Designing a nanobody against a Pseudomonas syringae nucleotidyltransferase domain-containing protein

Target sequence: MISLDKVTHQFMMYGKDVEAIYLYGSAARGEQDEFSDLDLLIVSELDPFHLICRVKDDLGICIENEVEIISKKQLAIMFETSSDLAWTIYHEAKLLFCQSNHVQCPPPA

Starting nanobody: DVQLVESGGGLVNPGGSLRLSCAASGRTDVIDAYGWFRQAPGKEREFVVAIDRDGGTKDAVSLEGRFTISRDNAKNTVYLQINSLRPEDTAVYYCASSLIYTSRGIIRPRHVAYWGQGTLVTVSS

A model of the two together, with the target as the first chain:
Amino acid sequence: MISLDKVTHQFMMYGKDVEAIYLYGSAARGEQDEFSDLDLLIVSELDPFHLICRVKDDLGICIENEVEIISKKQLAIMFETSSDLAWTIYHEAKLLFCQSNHVQCPPPA
Amino acid sequence: DVQLVESGGGLVNPGGSLRLSCAASGRTDVIDAYGWFRQAPGKEREFVVAIDRDGGTKDAVSLEGRFTISRDNAKNTVYLQINSLRPEDTAVYYCASSLIYTSRGIIRPRHVAYWGQGTLVTVSS
């Protein structure tokens, strides 16, 4: 199992370049085991490829679990279109990190 | 808004090839990746292949490399080349657009912001 705390901490160290970190999927539901994916959604305006490369270099590890990156504009569009991701964020996601000036998504019901 | 329009489906013989097209229009600058999904009768929609904005591709391992995605950025069009067609490839094929970068390159249905209407591929016996 990948260390959720270590990956999250590394993204937080990028400062304002990471707006928010959400956890969803089996880990957010408390159903993870050693074979479960960690569904991390990173809200960032940085280029996703370069951000992933930077975290891999800084941690010196292979990130085997899915890491997902979206901009604030793209996230807003996912909510506007009532997408399955917006539903997932609204109903199950846990906010692991948020910059103090981040515009919050609608809270879970 | 983004519109995706598929074309190129039809009836083909086993062992044949077919090329599907997906024309994208609208706010395409927000799209991170395009992909193809398919849905056979009575089955769940399944991932086939994706291409990201840098040209990287990822396909479903079970398809044995018979499905190739490409894109023409000048035309805002994505293509699916299907080779060595089998009767089990009979399905409605959907173009999809995702706004989310994924580190593994696989698009999941929840990542999709915009779907096309689908185009039917039938492989005769």

The site on the target combines a strand running from V67 to I70, an acidic patch (D37, D39, E66, E68), and helical surfaces that include P48, I52, K73, Q74, I77, M78 and L85. The nanobody's CDR3 pairs with the strand and reaches the acidic patch, while CDR1 meets the helix around Q74. Residues are numbered sequentially along each chain, not by an antibody scheme.

All structures and binding effects here come from computational prediction, not laboratory measurement. Every mutation is in the nanobody, and each variant is compared with the baseline, the best design up to that point.

1. Does S103N send predicted binding up, down, or leave it flat? Down, sharply. In CDR3, S103 hydrogen-bonds to the backbone of target V67 through both its own backbone and its hydroxyl. With asparagine, the model finds no reliable binding pose. The longer amide probably cannot reproduce the short reach of serine's hydroxyl.

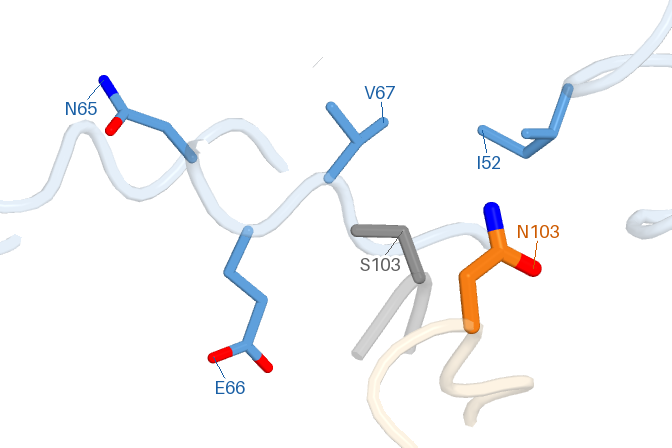
S103N overlaid on the baseline pose near target E66 and V67, with the old side chain gray, the new one orange and target residues blue. Only one of the repeated predictions is pictured each time, with dashes for its possible hydrogen bonds; a bond that most other predictions lack is treated as absent in the text.

2. Is the predicted effect of T102S+S103G+R110Q on affinity positive, negative, or null? Strongly negative. In the baseline CDR3, T102 rests against target E66, S103 bonds to target V67, and R110 forms a salt bridge with target D39. The variant gives up a methyl group, a hydroxyl and a charge, and has no dependable pose. Their separate costs are unknown.

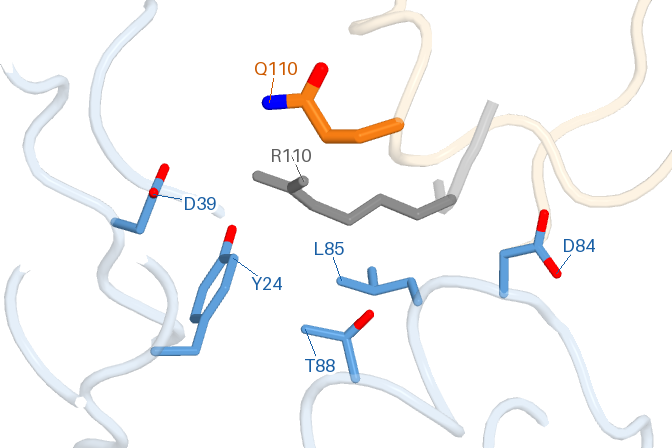
R110Q beside target Y24, D39, D84 and L85.

3. What is the model's verdict on Y101F: a help, a hindrance, or neither for binding? A major hindrance. Y101, in CDR3, lies against target P48, I52 and I69 and pairs with the I69 backbone. Phenylalanine keeps the ring and drops only the hydroxyl, yet the pose becomes uncertain. The contacts do not explain this, since that hydroxyl has no evident partner.

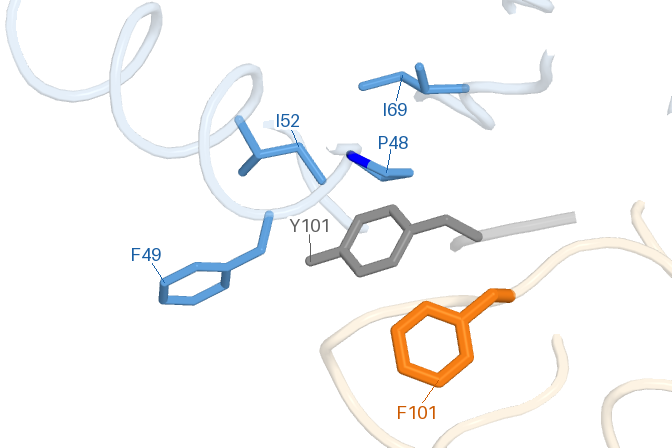
Y101F among target P48, F49, I52 and I69.

4. Which direction does predicted binding move with R104Y+I106V+A113G? Steeply downward. All three sit in CDR3. R104 forms salt bridges with target D37 and E66, whereas I106 only grazes target E66, and A113 target M78 and T81. No convincing complex emerges. Losing a positive charge beside an acidic patch is a plausible cause, though this variant does not isolate it.

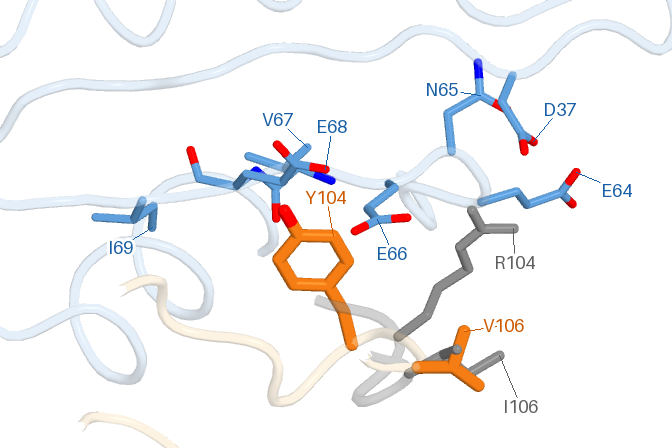
R104Y+I106V overlaid on the baseline pose near target D37, E64 and E66.

5. In the computational model, does V30W tighten or loosen the complex? It loosens it greatly. V30, in CDR1, nestles against target K73 and I77, and its backbone hydrogen-bonds to target Q74. With tryptophan there is no settled pose, which suggests that the large ring does not fit against this helix.

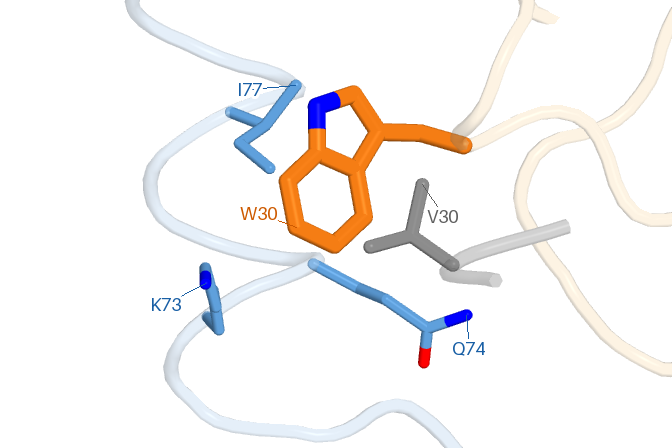
V30W beside target K73, Q74 and I77.

6. Up, down, or flat: how does D32Y+L99F+T102P affect modelled binding? Far down. D32, in CDR1, only brushes target P48. In CDR3, L99 lies against target Q74, I77 and M78, and T102 against target E66. The variant cannot be placed reliably. The added rings may crowd the interface, or proline may distort the stretch that pairs with the target strand.

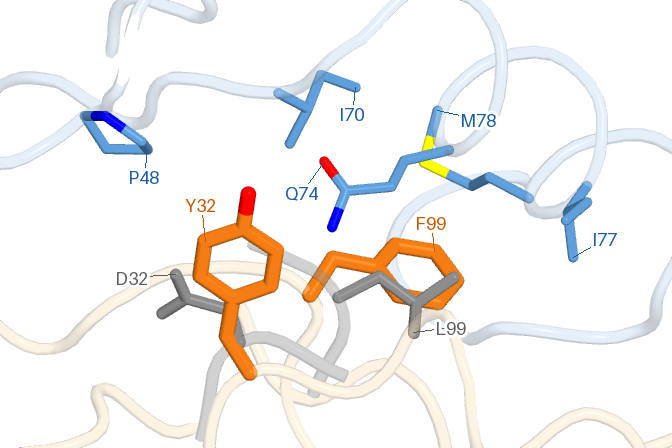
L99F+D32Y near target P48, Q74, I77 and M78.

7. Is the computed effect of V30T+Y101M+R104H on affinity positive, negative, or null? Negative, by a wide margin. The variant puts a polar group against target I77, removes the ring beside target P48, and replaces the arginine bridging target D37 and E66 with a shorter, mostly neutral side chain. Any of these could account for the lack of a trustworthy pose.

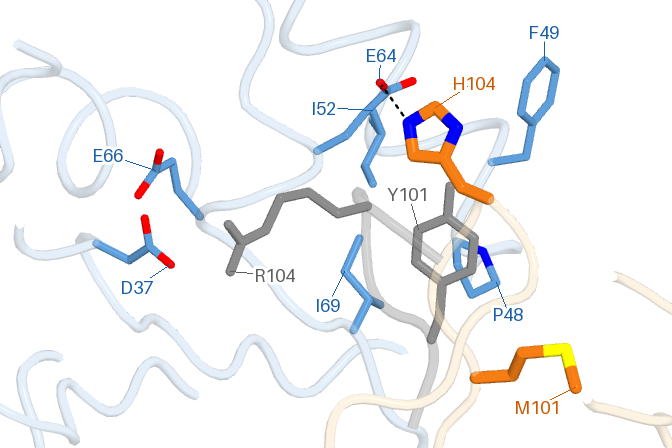
Y101M+R104H near target D37, P48, I52 and E66.

8. Is I100V predicted to be a help, a hindrance, or neither? A help. In CDR3, I100 touches target E68, I70 and L85, while valine, one carbon smaller, keeps only the E68 contact. Lost packing does not itself explain a gain, but the smaller residue may let the loop settle more comfortably along the strand. I100V is carried into the baseline.

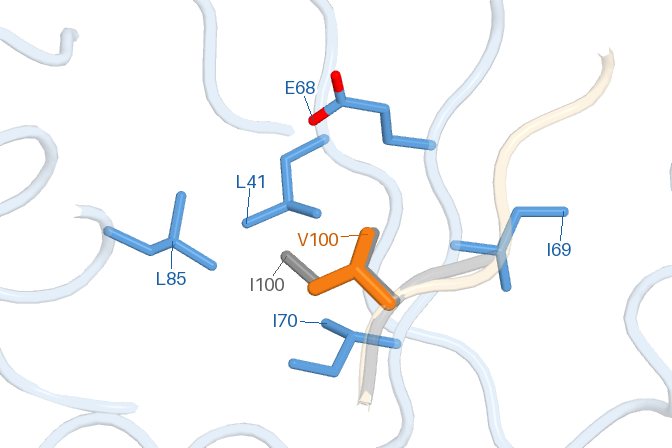
I100V beside target E68, I70 and L85.

9. Which way does modelled binding move with T102E? Downward, and a long way. In the new baseline, T102 makes only light contact with target E66, V67 and E68. Glutamate brings a negative charge close to two others, and repulsion is the likely reason that no stable placement is found.

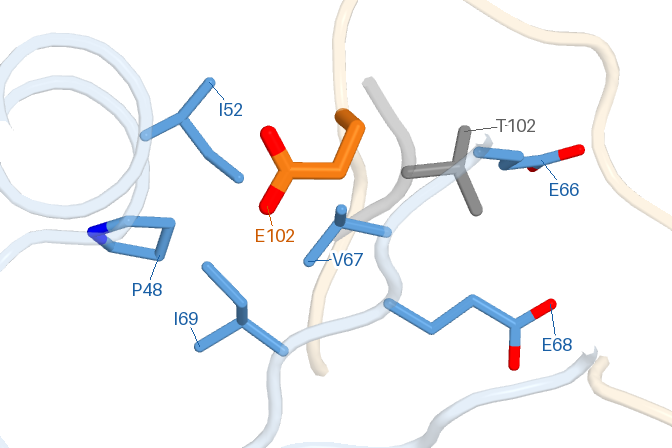
T102E overlaid on the baseline pose beside target E66, V67 and E68.

10. In the model, does D54N+S103A+A113D tighten or loosen the complex? It loosens it severely. D54, in CDR2, has no lasting contact with the target. S103A removes the hydroxyl that bonds to target V67, and A113D places a charge near target M78 and T81. The pose is no longer well defined, and either CDR3 mutation could be responsible.

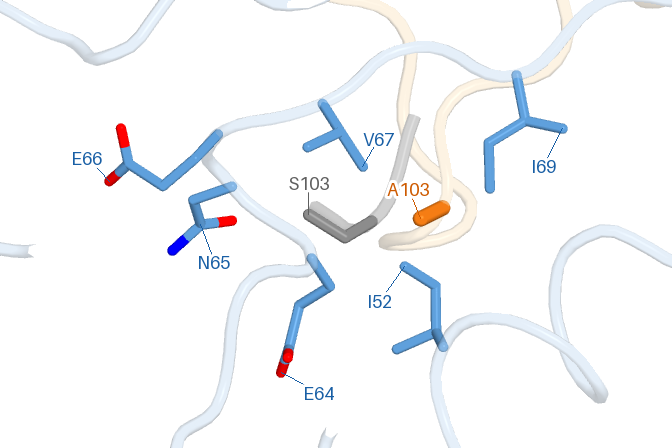
S103A near target I52, E66 and V67.

11. With A113D alone, is predicted binding up, down, or flat? Down, heavily. A113 merely skims target M78 and T81, yet aspartate here is enough to leave the model without a credible pose. A charge is probably costly beside this largely nonpolar surface. It also means the previous result cannot be pinned on D54N or S103A.

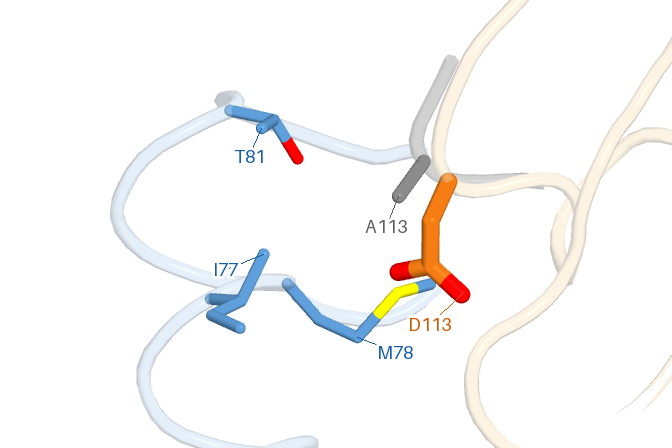
A113D overlaid on the baseline pose near target I77, M78 and T81.

12. Is the predicted effect of R110V on affinity positive, negative, or null? Essentially null. In this baseline, R110 forms salt bridges with target D39 and E68, hydrogen-bonds to target Y24, and lies against Y24, D84 and L85. Valine keeps the D84 and L85 packing and the backbone bond to L85, while the nanobody's R108 takes over the bond to Y24. The charge at position 110 therefore seems dispensable. The baseline keeps its arginine.

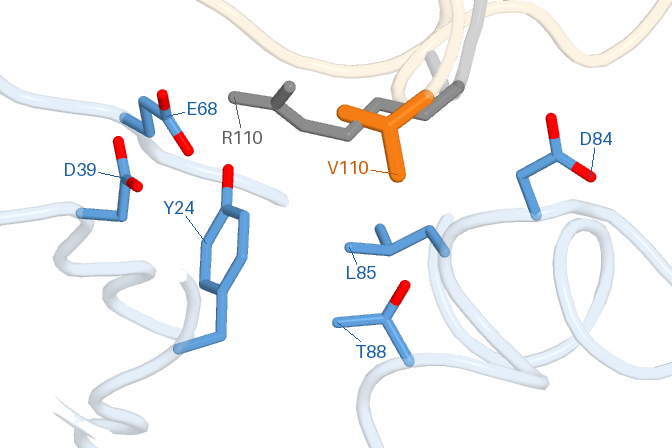
R110V among target Y24, D39, E68, D84 and L85.

13. What is the computed verdict on D32N+V100L+P109V: a help, a hindrance, or neither? A hindrance. Position 32 stays at the fringe of target Q74, and position 109, in CDR3, stays clear of the target. L100 adds contact with target I70. Elsewhere, H111 gains a hydrogen bond to target Y24, but R110 loses its own along with its packing on target D84, and V30 slips off target K73. Extra bulk at position 100 may displace the loops, although the other mutations could contribute.

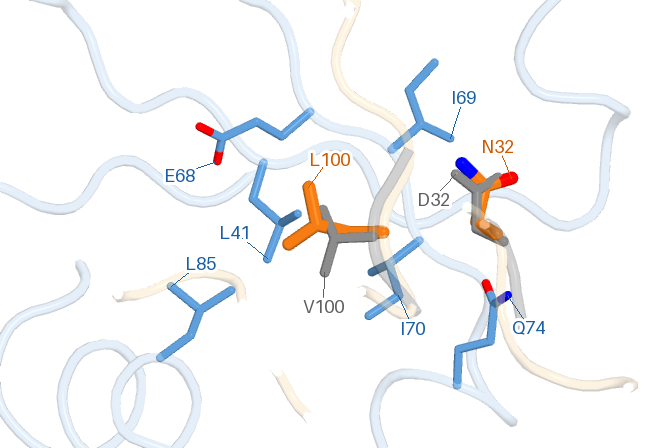
V100L+D32N near target E68, I70, Q74 and L85.

14. Which direction does predicted binding take with S103E+R104G+R110S? Downward. E103 gains a salt bridge with target K56 and contact with target I52, but forfeits serine's bonds to target V67. G104 gives up arginine's hold on target E64 and E66, and S110 retains only the backbone bond to target L85. New bonds from R108 and H111 to target Y24 and the new salt bridge apparently cannot repay these losses.

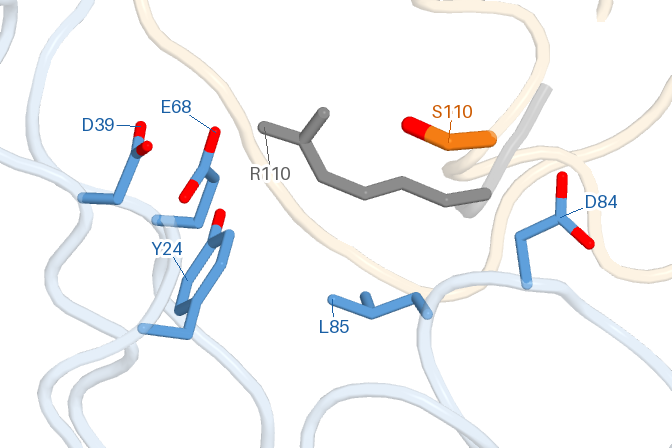
R110S near target Y24, D39, D84 and L85.

15. In the computational model, does D32S+D54N+R110I tighten or loosen the complex? It tightens it. S32 hydrogen-bonds to target Q74, which aspartate only brushed, and N54 lightly touches target F49. I110 gives up arginine's salt bridges and hydrogen bonds but sits against target Y24, D84, L85 and T88, with R108 again bonding to Y24. Y101 loses its packing against target I52 and I69. The gain may come from the new bond, the nonpolar fit, or two fewer acidic residues facing an acidic target. All three mutations enter the baseline, with the credit undivided.

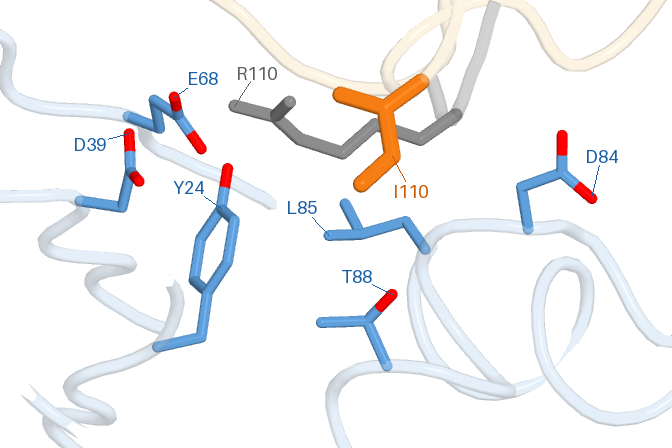
R110I among target Y24, D84, L85 and T88.

16. Up, down, or flat: how does S32G+L99F+Y101F affect predicted binding? Down, by a lot. G32 loses the hydrogen bond to target Q74. F99 adds contact with target I70 and F101 with target I52, but R104 loses its salt bridge and packing with target E66, and S103 its backbone bond to that residue. The added packing may come at the price of shifting CDR3 away from the acidic patch.

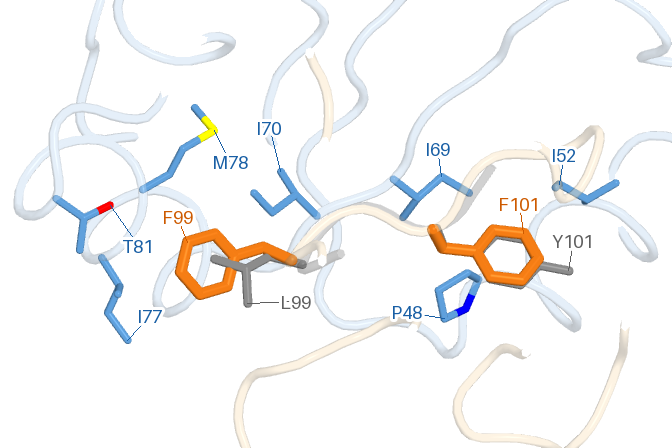
L99F+Y101F near target P48, I52, I70, I77 and M78.

The best design overall is variant 15, which carries D32S+D54N+I100V+R110I. It is predicted to bind far better than the starting nanobody, with moderate confidence in the modelled interface.

Final nanobody: DVQLVESGGGLVNPGGSLRLSCAASGRTDVISAYGWFRQAPGKEREFVVAIDRNGGTKDAVSLEGRFTISRDNAKNTVYLQINSLRPEDTAVYYCASSLVYTSRGIIRPIHVAYWGQGTLVTVSS

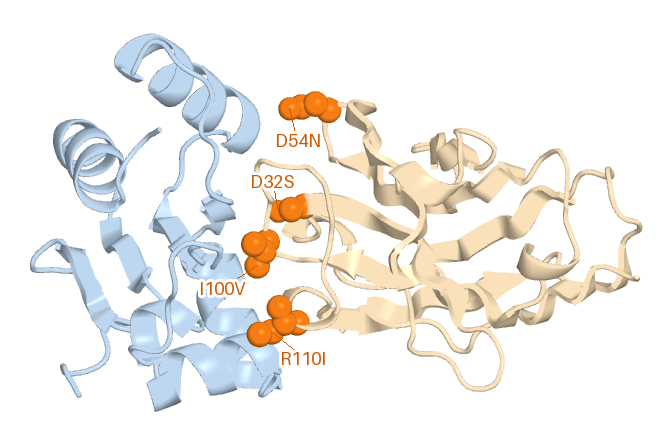
The final complex, with the target pale blue, the nanobody pale orange, and side chains that differ from the start as orange spheres.

Against this target, the predictions favor a CDR3 that pairs backbone to backbone with the strand, Y101 with target I69 and S103 with target V67. They favor keeping tyrosine at 101 and serine at 103, with a compact valine at 100. R104 and R108 supply positive charge for target D37, D39, E66 and E68, and H111 bonds to E68, while position 110 accepts a branched nonpolar residue against target Y24, L85 and T88. Along the helix bearing target Q74 and I77, the preferred model has modest aliphatic side chains, V30 and L99, and a small hydrogen-bonding one, S32. The predictions argue against negative charge at 102 or 113, a bulky ring at 30, and adding contacts at the expense of the loop's hold on the strand and acidic patch.